Mutating a minibinder against a bacterial N-acetyltransferase

The target is a bacterial N-acetyltransferase, or possibly one domain of it.

Target sequence: MNWNSNGKTIQRETDRGTVTVRTKCPPGFFGNLKLEEGLGSFAHYSSIIKNVGAFETIANKKHGIVTLSLKEPDEIVGYCVGWYPGTDERWSSLGELMYEIAAIEVSRNYRGANLAGLMLGSMLDDDFFEDKIAYMVGFSWHWDLEGAGLTASQYRNKMMALYSRFGFREVYTNEPNVALRVENLMMIRVGSRVAPEDQKRFRYLRFGIKSPK

The site combines loops bearing Ile48, Asp88 and Glu89, strand residues Trp83 and Glu100, and helical residues including Ile58 and Trp141. The binder has 68 residues.

Starting binder: RLYSFRFTVRVFDAEGRFLRTEYPLFRVFLSDSESIRDYEQELRELLEEFARAQGERVEIRVRIYDNG

The two are predicted to dock like this:
Amino acid sequence: MNWNSNGKTIQRETDRGTVTVRTKCPPGFFGNLKLEEGLGSFAHYSSIIKNVGAFETIANKKHGIVTLSLKEPDEIVGYCVGWYPGTDERWSSLGELMYEIAAIEVSRNYRGANLAGLMLGSMLDDDFFEDKIAYMVGFSWHWDLEGAGLTASQYRNKMMALYSRFGFREVYTNEPNVALRVENLMMIRVGSRVAPEDQKRFRYLRFGIKSPK
Amino acid sequence: RLYSFRFTVRVFDAEGRFLRTEYPLFRVFLSDSESIRDYEQELRELLEEFARAQGERVEIRVRIYDNG
């Protein structure tokens, strides 16, 4: 079965016209697309996604997910991406149980239309996630605080509100990056098929401890 | 390719006393044409600027992971 074959397309009217959200964009989808000017790296923060080439790389990862907000004919006005945690991250020690919603961003010019919510909700509306502990980690040094016009605390609250709408809840962890700044956070969504024993393994892993067995 | 820059930052006060160690993680996609070392240097300068703003001094080590 083709991993990307069940991708969804949803339209939303915005003040700047119709935007199309496409989940599970496949490899080869991105060659004629460009980042809209309100999206991309800006001074004073470190963006994970700096150019369109990143999406091809993500789409080629095992179970990599690229969800885009698109404005005709060829502009990317938002993205929501996911992948398995890197081998250098503690979350990888549970194999393919943990799945990261790794970045979500909407163009400065298209905010106010709830495109982040549409992308995240559409991406998560997939049976794939019922076997996963989906998670997000928010590190303030990756946030566009200047473009959002928000303090770190306000940005954190906005991220929590967004993810909470889709069944995520904040969890505490001693993971050094989450613990490094008061505004940093981890949120998870436990899929309906995740076994109690796997949930227990995660509960211990939050503290860097292997579950007794 | 996705890179993780895992820093170990030893933080000292103005008198040179050790205060704490921090472990900031920066993740970025870099193309084959983009320099890993140049980006590392940008991050080192950012971390040093943060320290100076606090009246602190830092010693910085990095491990770089290629996560595809």
């Amino acid at each position: 079965m083709n991993w990307n074959s069940n991708g969804k397309t949803i339209q939303r009217e915005t003040d700047r016209g119709t935007v199309t959200v496409r989940t599970k964009c496949p490899p080869g989808f991105f060659g004629n697309l460009k980042l809209e000017e309100g999206l991309g790296s800006f001074a004073h923060y470190s963006s994970i996604i700096k150019n369109v080439g990143a999406f091809e790389t993500i789409a080629n990862k095992k179970h990599g997910i690229v969800t885009l907000s698109l404005k005709e004919p060829d502009e990317i006005v938002g993205y929501c991406v996911g992948w398995y945690p890197g081998t250098d991250e503690r979350w990888s020690s549970l194999g393919e149980l943990m799945y990261e919603i790794a970045a979500i961003e909407v163009s400065r010019n298209y905010r106010g239309a709830n495109l982040a919510g549409l992308m995240l909700g559409s991406m998560l509306d997939d049976d794939f996630f019922e076997d996963k502990i989906a998670y997000m980690v928010g590190f303030s040094w990756h946030w566009d605080l200047e473009g959002a016009g928000l303090t770190a605390s306000q940005y954190r609250n906005k991220m929590m509100a967004l993810y909470s709408r889709f069944g995520f809840r904040e969890v505490y962890t001693n993971e050094p990056n989450v613990a490094l700044r008061v505004e940093n956070l981890m949120m998870i969504r436990v899929g309906s098929r995740v076994a109690p024993e796997d949930q227990k393994r995660f509960r211990y892993l939050r503290f860097g401890i292997k579950s007794p067995k | 390719r996705l890179y993780s820059f895992r820093f170990t930052v030893r933080v000292f006060d103005a008198e040179g006393r050790f205060l704490r160690t921090e472990y900031p993680l920066f993740r970025v996609f870099l193309s084959d044409s983009e320099s890993i070392r140049d980006y590392e240097q940008e991050l080192r300068e950012l971390l040093e600027e943060f320290a100076r703003a606090q009246g602190e001094r830092v010693e910085i080590r990095v491990r770089i992971y290629d996560n595809g």

All structures and mutation effects here are computed predictions, not measurements. Each step mutates the template, meaning the best binder so far.

Q: Binder Val28, in strand 3, packs against target Lys50. What does Val28→Tyr do?

A: It is predicted to diminish binding, so the template stays. No reliable pose emerges; the ring may be too bulky here.

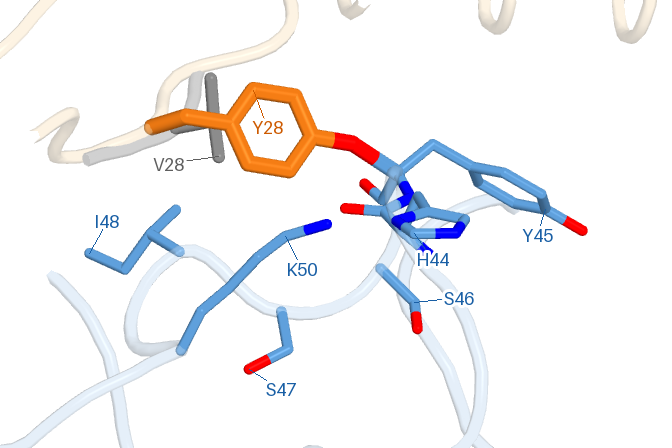
Val28→Tyr near target Ile48 and Lys50, with the old side chain gray, the new one orange and target residues blue. Here and below, any dashes link polar atoms that lie close in one sampled model; the discussion ignores those that don't recur across predictions.

Q: The binder's C-terminal Gly68 hydrogen-bonds through its backbone to target Lys61. How does Gly68→Asn fare?

A: The variant is predicted to bind more weakly and is dropped. Its placement is uncertain, but glycine's flexibility may help that bond form.

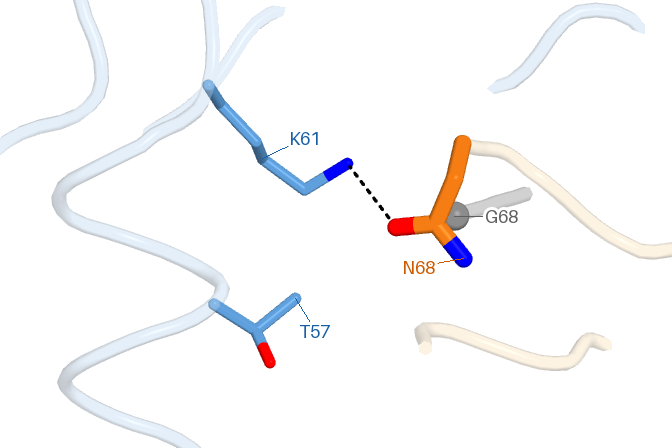
Gly68→Asn beside target Thr57 and Lys61.

Q: In strand 1, binder Leu2 rests on target Trp83. What follows from Leu2→Tyr?

A: This is predicted to be very damaging and is discarded. The model cannot dock it convincingly, perhaps because tyrosine outgrows the space beside Trp83.

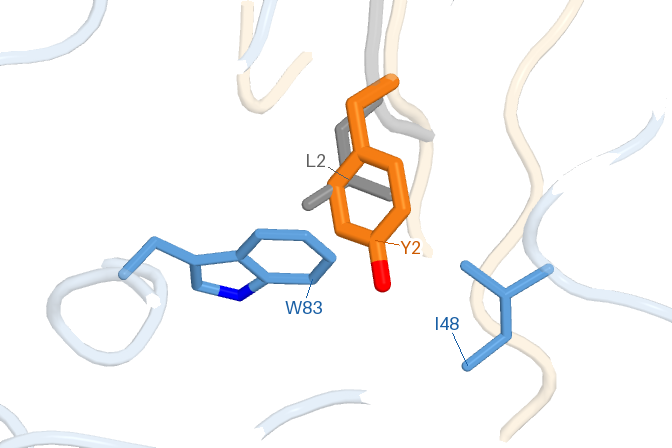
Leu2→Tyr, overlaid on the template's pose, with target Ile48 and Trp83.

Q: Binder Phe29, in strand 3, pairs its backbone with target Ile48 and packs among Ile48, Ile49, Ala54, Thr57, Ile58, Lys61 and Trp83. What about Phe29→Tyr?

A: Weaker binding is predicted, and phenylalanine stays. No dependable pose results; a hydroxyl probably sits poorly in this largely nonpolar pocket.

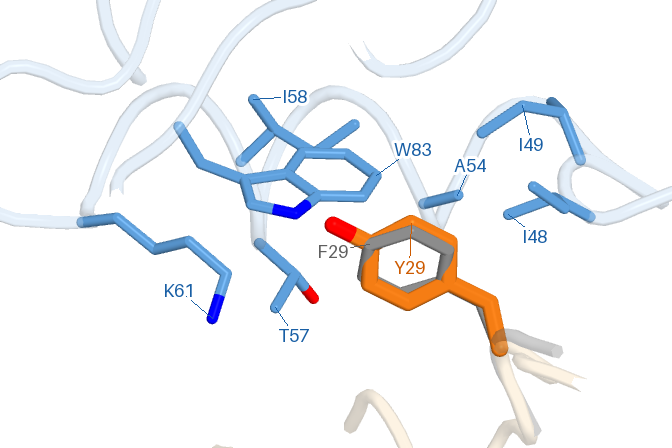
Phe29→Tyr, overlaid on the template's pose, among target Ile48, Ile58 and Trp83.

Q: Binder Arg27, also in strand 3, lies against target Ile48 and forms salt bridges with Glu89 and Glu100. What does Arg27→Met do?

A: It is predicted to diminish binding sharply and is rejected. The arrangement becomes uncertain, plausibly because methionine offers the glutamates no positive charge.

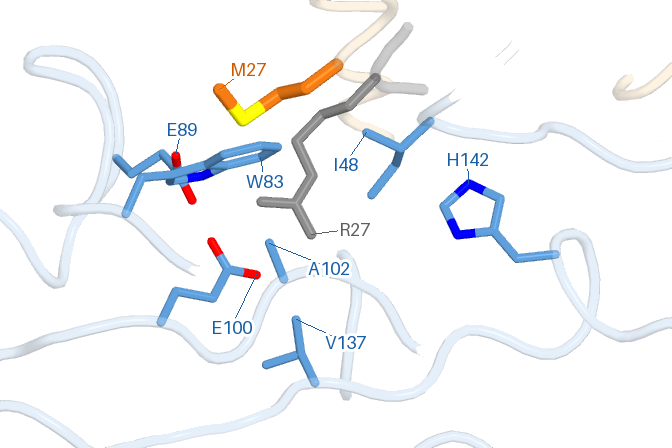
Arg27→Met near target Ile48, Glu89 and Glu100.

Q: Binder Pro24, in a loop, only grazes target Trp141, Asn177 and Leu180. How does Pro24→Met fare?

A: Much weaker binding is predicted, so proline remains. The variant has no trustworthy pose. Such light contacts do not explain the loss; proline may shape the loop leading into strand 3.

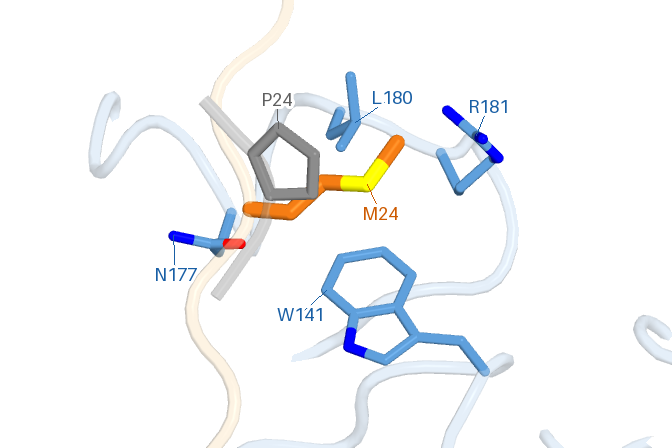
Pro24→Met, overlaid on the template's pose, near target Trp141, Asn177 and Leu180.

Q: Binder Arg1 opens strand 1 and just brushes target Thr57. What comes of Arg1→Tyr?

A: The mutation is predicted to be damaging and is left behind. Docking is unreliable, and the original contact offers little explanation.

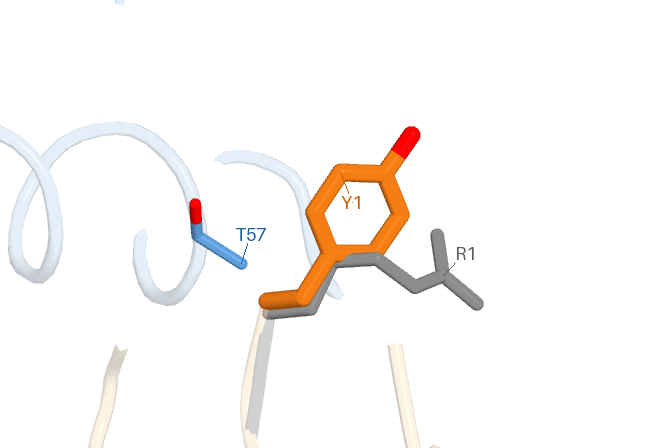
Arg1→Tyr beside target Thr57.

Q: Binder Phe29 occupies the pocket around target Ile48, Ile58 and Trp83. What does Phe29→Asn do?

A: It is predicted to diminish binding greatly, leaving the template unchanged. No clear pose is found. A small polar amide presumably cannot replace the ring's hydrophobic packing.

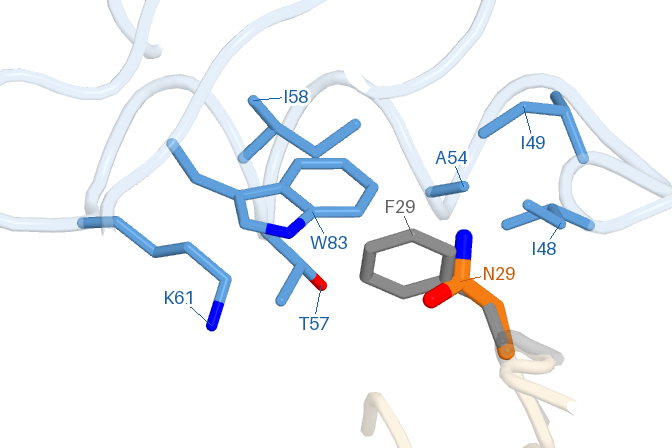
Phe29→Asn, overlaid on the template's pose, among target Ile48, Ile58 and Trp83.

Q: In strand 2, binder Glu22 leans on target Leu180. How does Glu22→Lys fare?

A: This variant is predicted to bind more weakly and is set aside. Its position is unresolved, though repulsion from nearby target Arg181 might contribute.

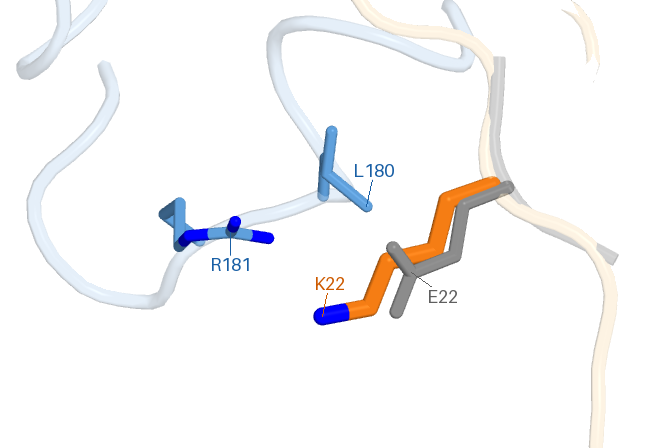
Glu22→Lys, overlaid on the template's pose, near target Leu180 and Arg181.

Q: Binder Leu46, in the helix, has no consistent contact with the target. What follows from Leu46→Tyr?

A: It is predicted to boost binding, and the variant becomes the template. Tyr46 lightly touches target Trp141. The longer aromatic side chain may extend the interface, although so faint a contact is only a partial explanation.

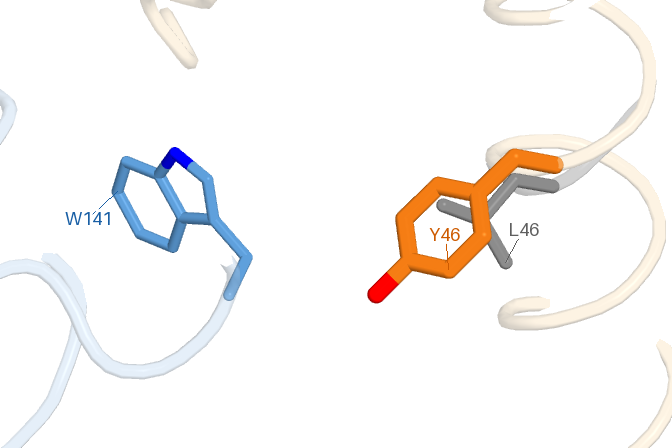
Leu46→Tyr beside target Trp141.

Q: Binder Arg6, in strand 1, packs on target Asp88, hydrogen-bonds to its backbone and forms a salt bridge with it. What does Arg6→Gln do?

A: Predicted binding diminishes, so arginine stays. Gln6 hydrogen-bonds to Asp88, and binder Leu2 gains packing on target Ile48, but losing the salt bridge probably outweighs both.

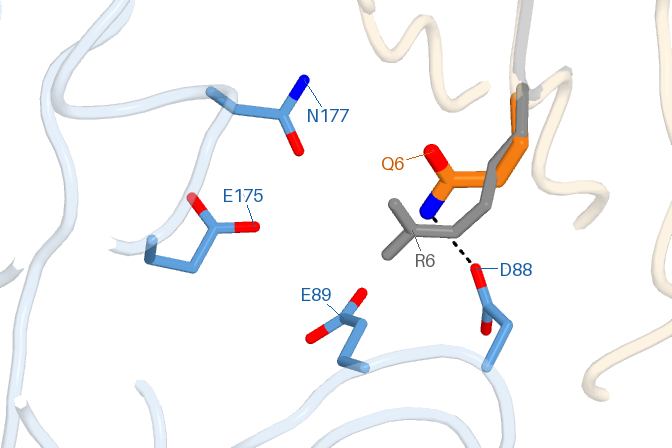
Arg6→Gln near target Asp88 and Glu89.

Q: Binder Phe29 still packs among target Ile48, Ile49, Ala54, Thr57, Ile58 and Trp83. What about Phe29→Gly?

A: This is predicted to be severely damaging and is not kept. No credible pose remains. Glycine would leave the pocket empty; alongside the tyrosine and asparagine results, this suggests a need for a large, wholly nonpolar side chain.

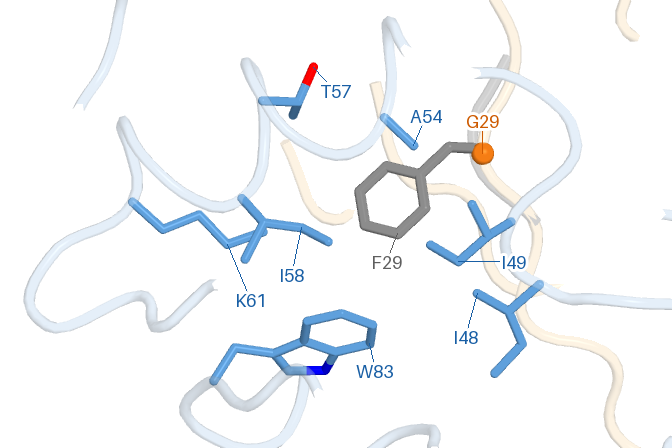
Phe29→Gly, overlaid on the template's pose, among target Ile48, Ile58 and Trp83.

Q: Binder Arg6 engages both the backbone and the carboxylate of target Asp88. How does Arg6→Lys fare?

A: The variant is predicted to bind more weakly and is dropped. Lys6 retains the packing and backbone hydrogen bond but lacks the salt bridge. Added packing by binder Pro24 on target Trp141 and Leu180, and by binder Tyr46 on Trp141, does not compensate. Charge alone seems insufficient: arginine's broad guanidinium group may reach backbone and carboxylate together.

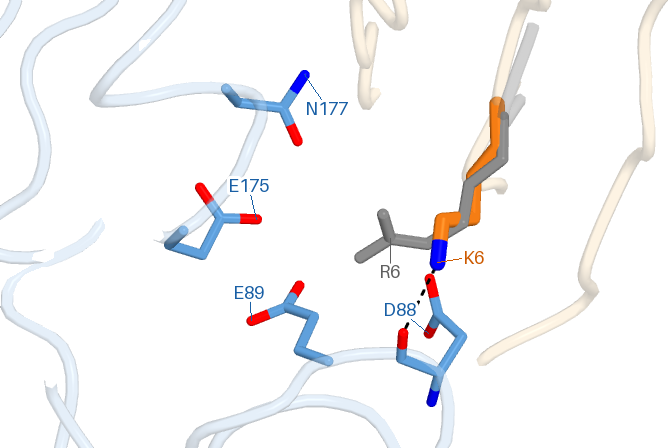
Arg6→Lys near target Asp88 and Glu89.

Q: Binder Arg27 touches target Ile48 while pairing with Glu89 and Glu100. What comes of Arg27→Trp?

A: Far weaker binding is predicted, and the template stands. The model settles on no firm pose. Like methionine, tryptophan is uncharged, suggesting that hydrophobic bulk cannot replace ion pairing here.

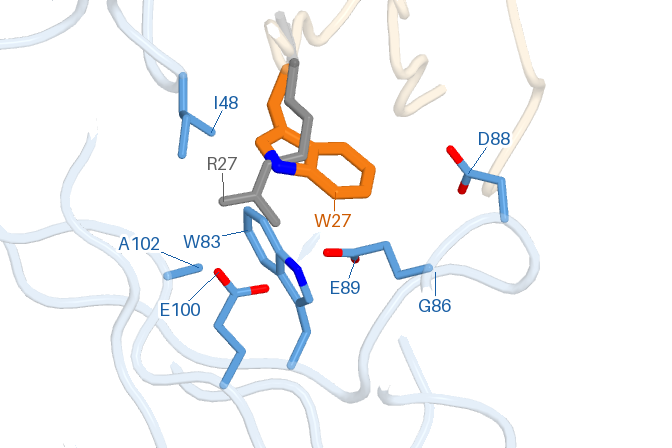
Arg27→Trp near target Ile48, Glu89 and Glu100.

Q: Binder Leu43, in the helix, makes no lasting target contact. What does Leu43→Lys do?

A: It is predicted to be advantageous and joins Tyr46 in the template. Lys43 hydrogen-bonds to target Ser46, while binder Leu2 now packs on target Ile48 and binder Tyr46 on Trp141. A long polar side chain may suit this edge by reaching a partner that leucine cannot bond with.

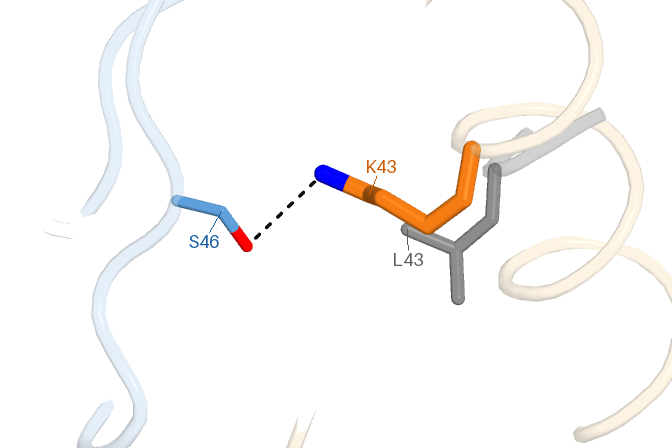
Leu43→Lys beside target Ser46.

Q: Binder Leu25, in strand 3, hydrogen-bonds through its backbone to target Trp141 and Asn177. How does Leu25→Arg fare?

A: The variant is predicted to bind more tightly and becomes the template. Arg25 keeps those bonds, packs on target Phe139 and forms a salt bridge with Glu89. Binder Arg6 also pairs with Glu89, while binder Arg27 releases it and retains Glu100. The acidic patch probably benefits from the additional positive charge.

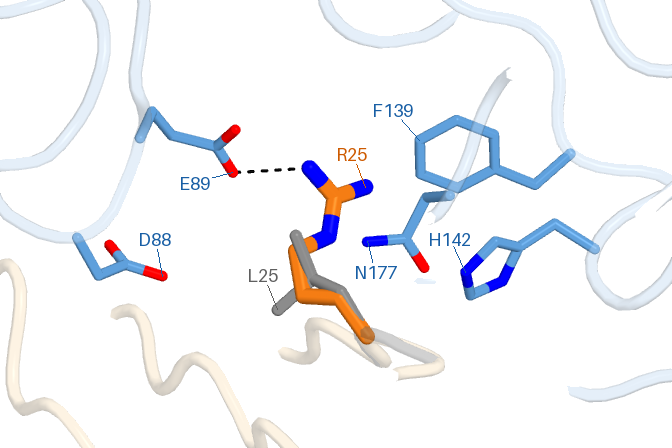
Leu25→Arg near target Glu89, Phe139 and Asn177.

The best design overall carries Leu25→Arg/Leu43→Lys/Leu46→Tyr. It has a confidently modelled interface and is predicted to bind much more tightly than the starting binder.

Final binder: RLYSFRFTVRVFDAEGRFLRTEYPRFRVFLSDSESIRDYEQEKREYLEEFARAQGERVEIRVRIYDNG

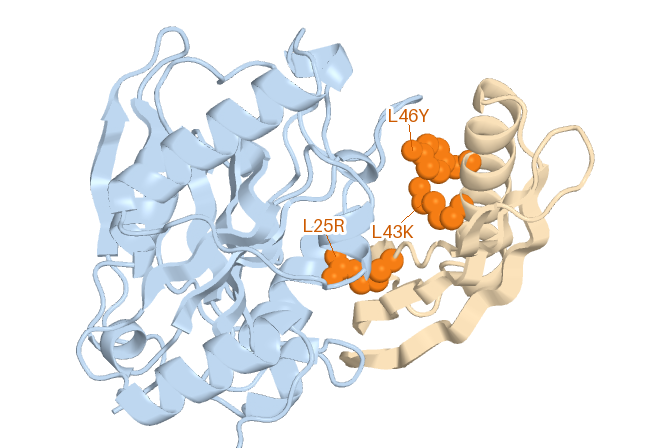
The final complex, with the target pale blue, the binder pale orange and the mutated side chains as orange spheres.

Against this target, the predictions favor an interface centred on binder strand 3, with Phe29 filling the nonpolar pocket around target Ile48, Ile58 and Trp83. They favor arginines at binder positions 6, 25 and 27, facing target Asp88, Glu89 and Glu100. On the binder's helix, they prefer tyrosine at 46, against target Trp141, and lysine at 43, although its bond to target Ser46 does not persist in the final model.

The predictions also favor keeping binder Arg1, Leu2, Glu22, Pro24, Val28 and Gly68, each tested against only one alternative. The changes to avoid, by these computations, are a smaller or more polar residue at 29, loss of charge at 27, lysine or glutamine at 6, and tyrosine's bulk at 2 or 28.